# Fitting a helical minibinder to the ribonuclease P protein

An arginine-rich surface poses a mixed chemical problem. Arginine's charged tip invites an acidic partner, but salt bridges must compete with water, and the nonpolar patches between the charges need covering too. The target here, the ribonuclease P protein component from Chloroflexota, presents such a surface across helices, strands and loops.

Target sequence: MPAQTLGREQRLRRQSDFQALRERGISRAHPLLVLRAAPNGLPYARFGFIVGRRVALRAVVRNRTRRRMREIARRTPVRTGWDLLFIARRAAVQAPFPELREAMTQLERRAGLLDQPVEPPASPAEQDGTEE

Starting binder, 66 residues long: SEKEIRKIIREELFEILYEEISAATDAKEKAEGVSPELYELAKKMIDESFEAVGILKKIREEDERQ

Folding the sequences together gives this model.
């Protein structure tokens, strides 16, 4: 019953929260995002989302982008015991939700953090027949 | 004020560091399997940038405490 609620304890906020990321982190890149991940020794995952002013000038846009990434993280089961820091790139701001979700999922998969492998999208009907 | 100028500098350095991390991570992945020397340089740049972020977060916490 994993409820991936991103409550206060599951957010990377304080300087001390970033020590494992600095010392033992791995980094992976995607055109939309960068992931930095490290083991944390806790019975749950923690998440951080960085959206800089050079990615989006307006604070309301940066906050919305962070909320979109948080929602995706809630929906994607990941291994417990890891800290995940997502750093947005300019393309993430305007990306449709499915593309942003895929970017985060690919990064998590490549870092070995998914509970199950993500099946590739395979159906042309999903791409063509859904706009009716 | 000096406090406001320090804040401006801190925020600019955060922006620079996160941009560098993103670009260096791209470079590291392109170098993987191609150039061990450039891979290690990019990895070093990423790791050192995260270390600088940590120092900067500590400075911010101290400044905001006053």
């Amino acid at each position: 019953m994993p409820a991936q609620t991103l409550g206060r304890e599951q957010r990377l906020r304080r300087q001390s929260d970033f020590q494992a990321l600095r010392e033992r982190g791995i980094s992976r890149a995607h055109p939309l995002l960068v992931l930095r991940a490290a083991p944390n020794g806790l019975p749950y995952a923690r998440f951080g989302f960085i959206v800089g002013r050079r990615v989006a000038l307006r604070a309301v846009v940066r906050n919305r982008t962070r909320r979109r990434m948080r929602e995706i993280a809630r929906r994607t089961p990941v291994r417990t015991g890891w800290d995940l820091l997502f750093i947005a790139r300019r393309a993430a701001v305007q990306a449709p939700f499915p593309e942003l979700r895929e970017a985060m999922t690919q990064l998590e998969r490549r870092a070995g953090l998914l509970d199950q492998p993500v099946e590739p999208p395979a159906s042309p009907a999903e791409q063509d027949g859904t706009e009716e | 004020s000096e406090k406001e100028i320090r804040k401006i500098i801190r925020e600019e350095l955060f922006e620079i560091l996160y941009e560098e991390i993103s670009a260096a991570t791209d470079a590291k992945e392109k170098a993987e399997g191609v150039s061990p020397e450039l891979y290690e340089l990019a990895k070093k740049m990423i790791d050192e940038s995260f270390e600088a972020v940590g120092i900067l977060k500590k400075i911010r916490e101290e400044d905001e405490r006053q």

All structures and binding outcomes here were predicted by computer, not measured. Each step made one or more replacements in the reference, meaning the best design up to that point.

## 1. I46F

Ile46, in the binder's second helix, only grazed the target's Ser27 and Arg36. With phenylalanine there, computed binding went down sharply. The ring lay against Arg36, but binder Asp47 lost its salt bridge to that arginine, and binder Lys28 lost its hydrogen bond to the target's Ser27 backbone. The extra bulk may have disturbed both pairings.

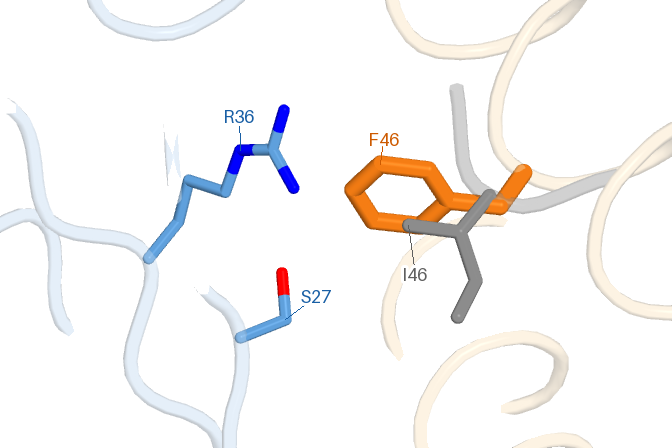
I46F beside target Ser27 and Arg36, with the old side chain gray, the new one orange and target residues blue. These views use one predicted model apiece and draw its polar contacts as dashes; a bond that most other predictions lack is treated as absent in the text.

## 2. E19A

Glu19, in the binder's first helix, leaned on target Arg54 and formed salt bridges with it and Arg90. The alanine variant ranked about level and was not kept. Ala19 still touched Arg54, so the bridges apparently contributed little.

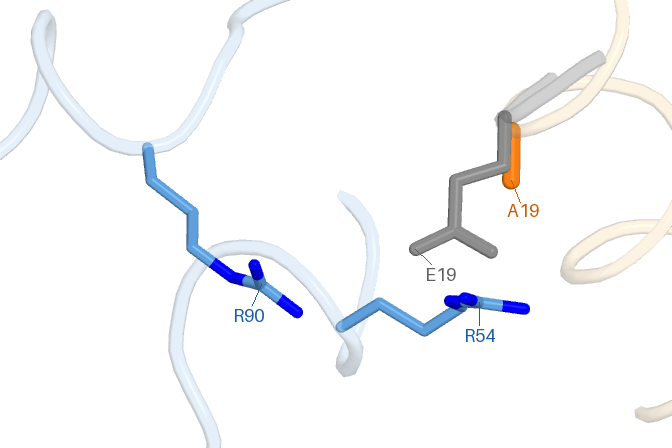
E19A with target Arg54 and Arg90.

## 3. Y18F and E29F

Binder Tyr18 rested on the target's Ile50 and Ile87. Binder Glu29 lay against target Arg28 and Ala29, hydrogen-bonded to the Ala29 backbone and paired with Arg110. Making both phenylalanine had a strongly negative predicted effect, and the binder could not be placed reliably. Both replacements removed polar groups, but this step could not separate their effects.

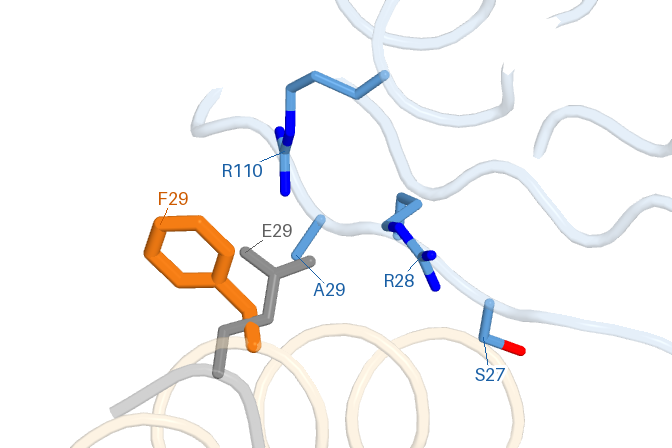
E29F overlaid on the earlier pose, with target Ser27, Arg28, Ala29 and Arg110.

## 4. V53L

Val53, in the binder's second helix, had no consistent contact with the target. The leucine variant ranked higher and became the reference. Leu53 made no lasting contact either, though binder Glu15 now pressed against target Arg54, and binder Tyr18 traded target Ile87 for Gly52. Leucine may have adjusted how the helices sat together, but the contacts do not establish a cause.

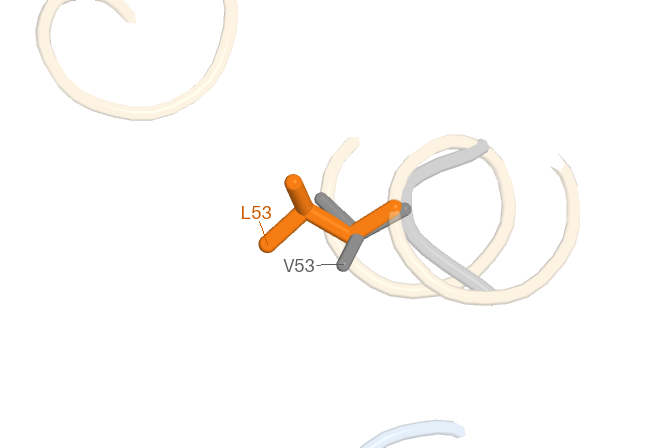
V53L, with no target residue near enough to draw.

## 5. D26T

Binder Asp26 formed a salt bridge with target Arg89. Computed binding fell when threonine took its place. Thr26 hydrogen-bonded to the same arginine, probably a poor substitute for a charge pair. The packing shifts of the previous step also reversed.

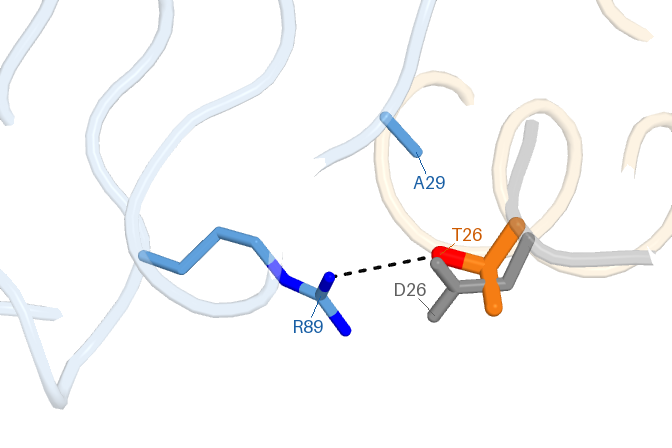
D26T near target Ala29 and Arg89.

## 6. E29I

This replacement changed only binder Glu29, the partner of the target's Ala29 backbone and Arg110. The design ranked far lower, with no dependable bound arrangement. Isoleucine's side chain offers neither charge nor a hydrogen-bond acceptor, which likely mattered here.

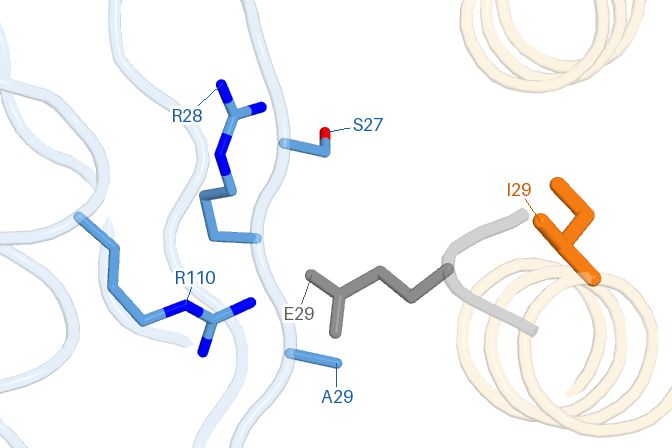
E29I superimposed on the earlier pose, beside target Ser27, Arg28, Ala29 and Arg110.

## 7. G54L and K57Y

In the binder's second helix, Gly54 brushed target Gln15 and Arg22, while Lys57 lay against target Gln15 and Phe18. The predicted effect of the pair was negative. Leu54 reached Gln15, but Tyr57 kept only Phe18, and binder Glu61 stopped packing against Gln15. Two larger side chains may have crowded this patch, although neither was tested alone.

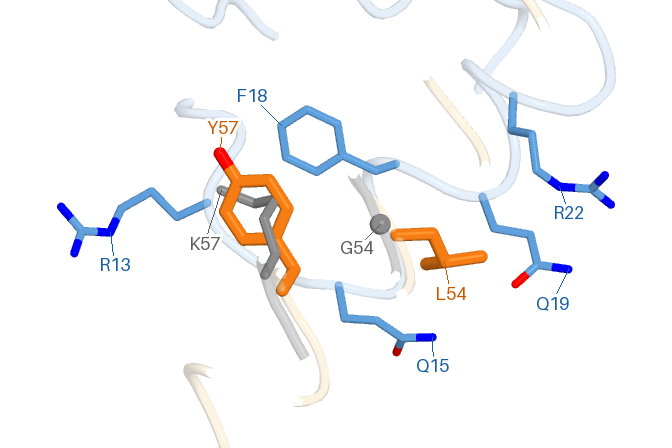
G54L and K57Y among target Arg13, Gln15, Phe18, Gln19 and Arg22.

## 8. F50H

Binder Phe50 nestled among the target's Arg22, Arg36 and Leu85. Histidine sent computed binding steeply down and left the binder's position uncertain. A smaller, more polar ring is plausibly a poor match for a surface built from leucine and the hydrocarbon stems of arginines.

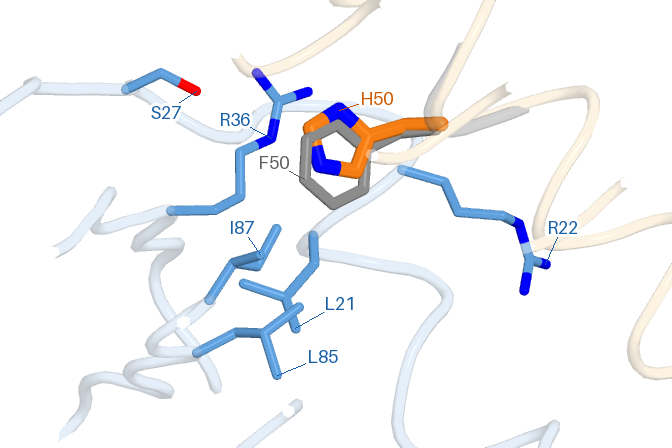
F50H placed on the earlier pose, with target Leu21, Arg22, Ser27, Arg36, Leu85 and Ile87.

## 9. K58E

Binder Lys58 rested against target Gln15. Reversing its charge left computed binding essentially unchanged, so lysine stayed. Glu58 kept that contact and added a salt bridge to target Arg22, while binder Phe50 shifted from target Leu85 to Ile87. The new bridge may have only repaid the cost of shedding water.

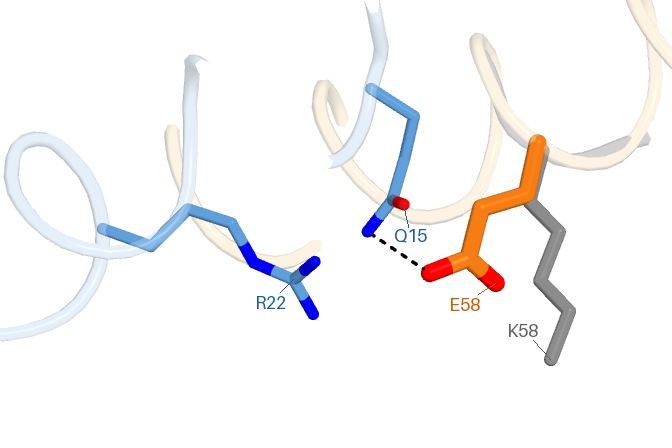
K58E with target Gln15 and Arg22.

## 10. E29V

Valine was next to replace binder Glu29, opposite target Arg28, Ala29 and Arg110. The predicted effect was strongly negative, and no trustworthy pose emerged. Since this smaller side chain fared like isoleucine, the missing carboxylate seemed a likelier cause than bulk.

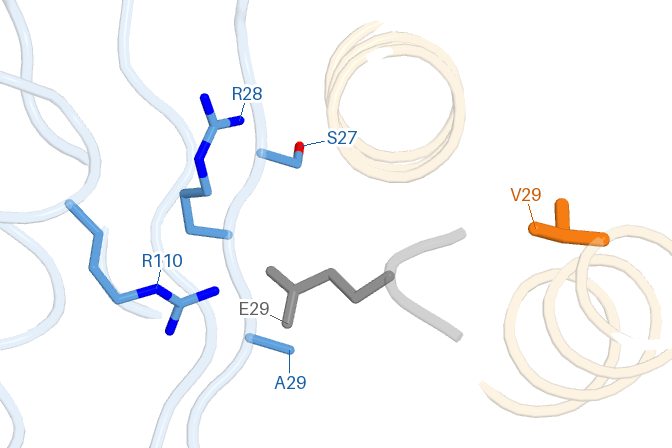
E29V overlaid on the earlier pose, near target Ser27, Arg28, Ala29 and Arg110.

## 11. E11Y

Binder Glu11 made only glancing contact with target Arg53. With tyrosine, the design ranked lower. The ring scarcely engaged Arg53, while binder Glu12 lost a salt bridge to target Arg54 and binder Glu61 lost its packing against target Gln15. Removing a negative charge near this basic loop may have been the cost.

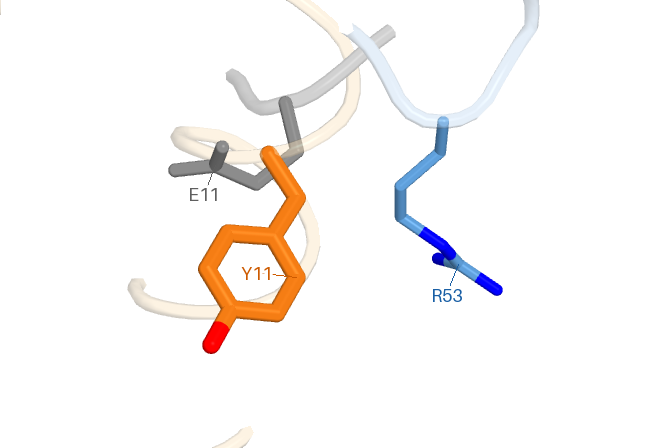
E11Y beside target Arg53.

## 12. E29H

Here histidine replaced binder Glu29, which linked to the target's Ala29 backbone and Arg110. Computed binding dropped a long way, and the complex could not be modelled with confidence. Histidine can form hydrogen bonds but lacks a negative charge, suggesting that polarity alone was insufficient.

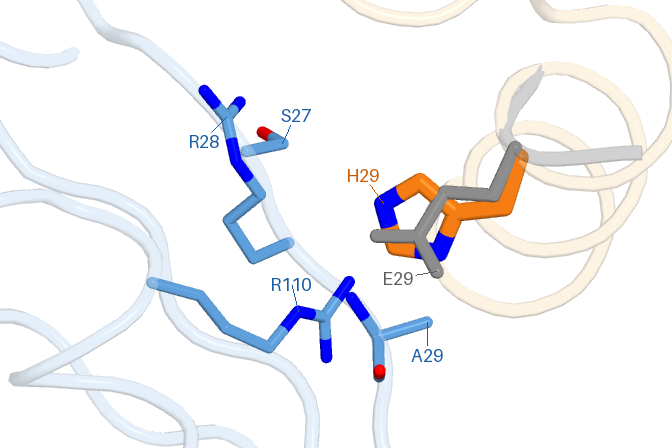
E29H set onto the earlier pose, with target Ser27, Arg28, Ala29 and Arg110.

## 13. E11D and K57L

Binder Glu11 skimmed target Arg53, and binder Lys57 contacted target Gln15 and Phe18. Together the replacements had a positive predicted effect, and both joined V53L in the reference. Asp11 and Leu57 kept the same partners, while binder Ser22 gained a hydrogen bond to target Arg89. Aspartate preserved a negative charge, and leucine preserved packing while removing a positive charge near a basic surface. Either replacement, or both, could account for the gain.

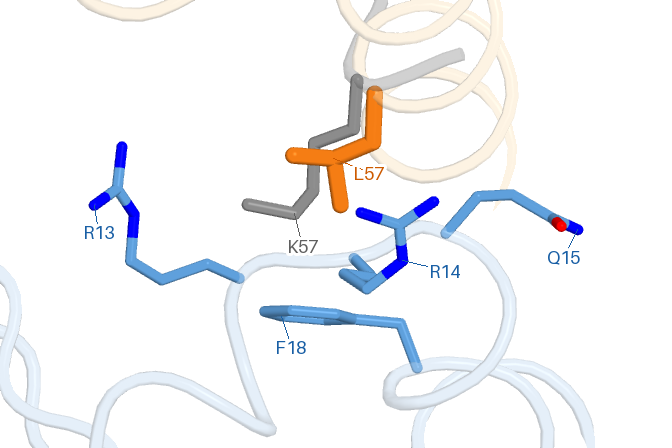
K57L with target Arg13, Arg14, Gln15 and Phe18.

## 14. E29D

This replacement shortened binder Glu29, which both packed against target Arg28 and Ala29 and made polar contacts there. The ranking hardly moved, and glutamate was retained. Asp29 lost the packing but kept the Ala29 backbone hydrogen bond and the Arg110 salt bridge. Alongside the earlier variants, this pointed to the carboxylate as the important feature.

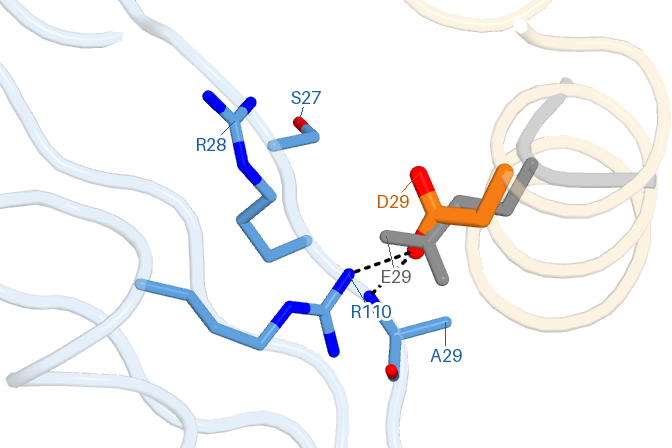
E29D facing target Ser27, Arg28, Ala29 and Arg110.

## 15. E15D

Binder Glu15 lay along target Gly52, Arg53 and Arg54, hydrogen-bonding to the backbone of both arginines and forming a salt bridge with Arg53. Aspartate was roughly neutral in the prediction and was not adopted. It lost the backbone bonds and the Gly52 contact but still touched both arginines and held the bridge, which apparently sufficed.

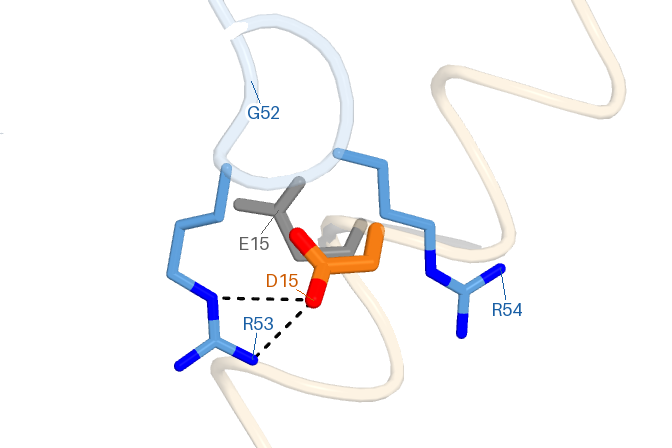
E15D alongside target Gly52, Arg53 and Arg54.

## 16. S22L

Ser22, in the binder's first helix, hydrogen-bonded to target Arg89. Computed binding went up with leucine, which was carried into the reference. Leu22 gave up that bond and settled against the target's Val34, Ile87 and Arg89. Covering this nonpolar patch on the strands was probably worth more than the polar contact.

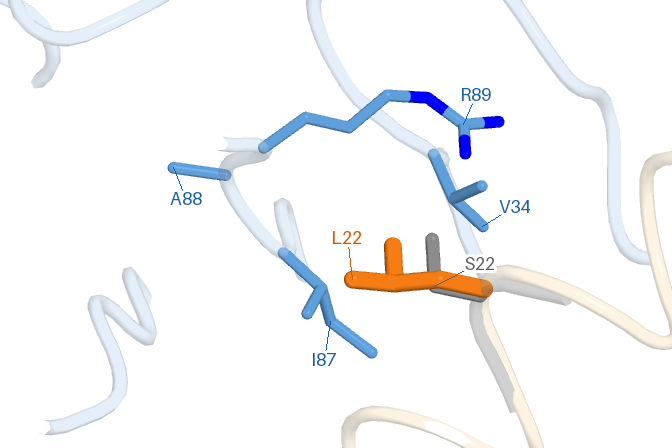
S22L with target Val34, Ile87, Ala88 and Arg89.

## 17. K58T

Threonine replaced binder Lys58, the neighbor of target Gln15. The variant ranked far below the reference. Thr58 still touched Gln15, but the first helix's contacts changed: binder Asp11 lost a salt bridge to target Arg53, binder Glu15 lost its bond to the target's Arg54 backbone, and binder Tyr18 gained contacts. Threonine suits helices less well than lysine or the tolerated glutamate, which may have mattered, but the local contacts do not explain so large a drop.

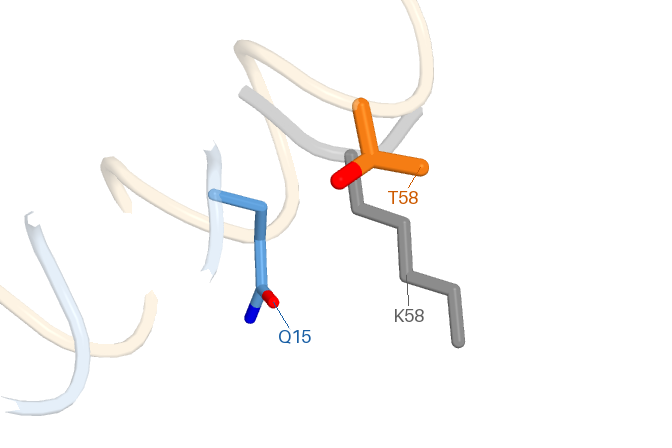
K58T next to target Gln15.

## What this target wants from a binder

The best design came from step 16, combined E11D, S22L, V53L and K57L, and ranked far higher than the start, with a confidently predicted interface.

Final sequence: SEKEIRKIIRDELFEILYEEILAATDAKEKAEGVSPELYELAKKMIDESFEALGILLKIREEDERQ

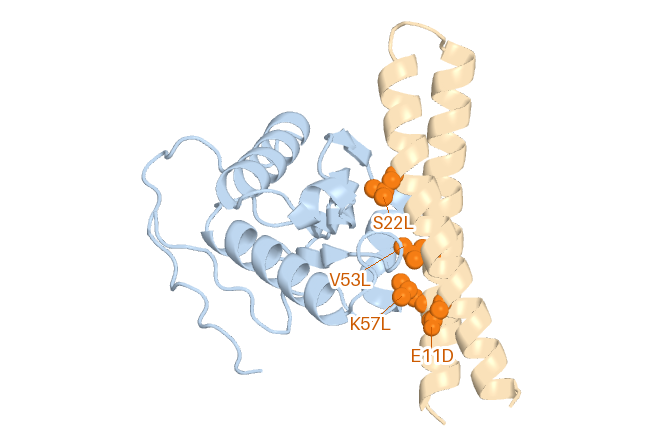
The final complex, with the target pale blue, the binder pale orange and side chains that differ from the start shown as orange spheres.

The predictions favor nonpolar packing supported by well-placed acids. Binder Leu22 covered target Val34 and Ile87, and binder Phe50 sat among target Arg22, Arg36 and Leu85. Binder Tyr18 and Thr25 extended the packing, though neither was varied alone. Leucine was also favored at binder position 53, apparently indirectly, and at 57, against target Phe18, when paired with Asp11.

The clearest preference was for glutamate or aspartate at binder position 29, within reach of the target's Ala29 backbone. Acids also beat the uncharged alternatives tried at binder positions 26 and 11, facing target Arg89 and Arg53 respectively, and either acid served at position 15. Yet salt bridges were not all equal: removing them at binder position 19 or adding one at 58 changed little.

On the binder, the predictions argue against losing the carboxylate at 29, histidine at 50, phenylalanine at 46, threonine at 58, and the bulky combination of Leu54 with Tyr57.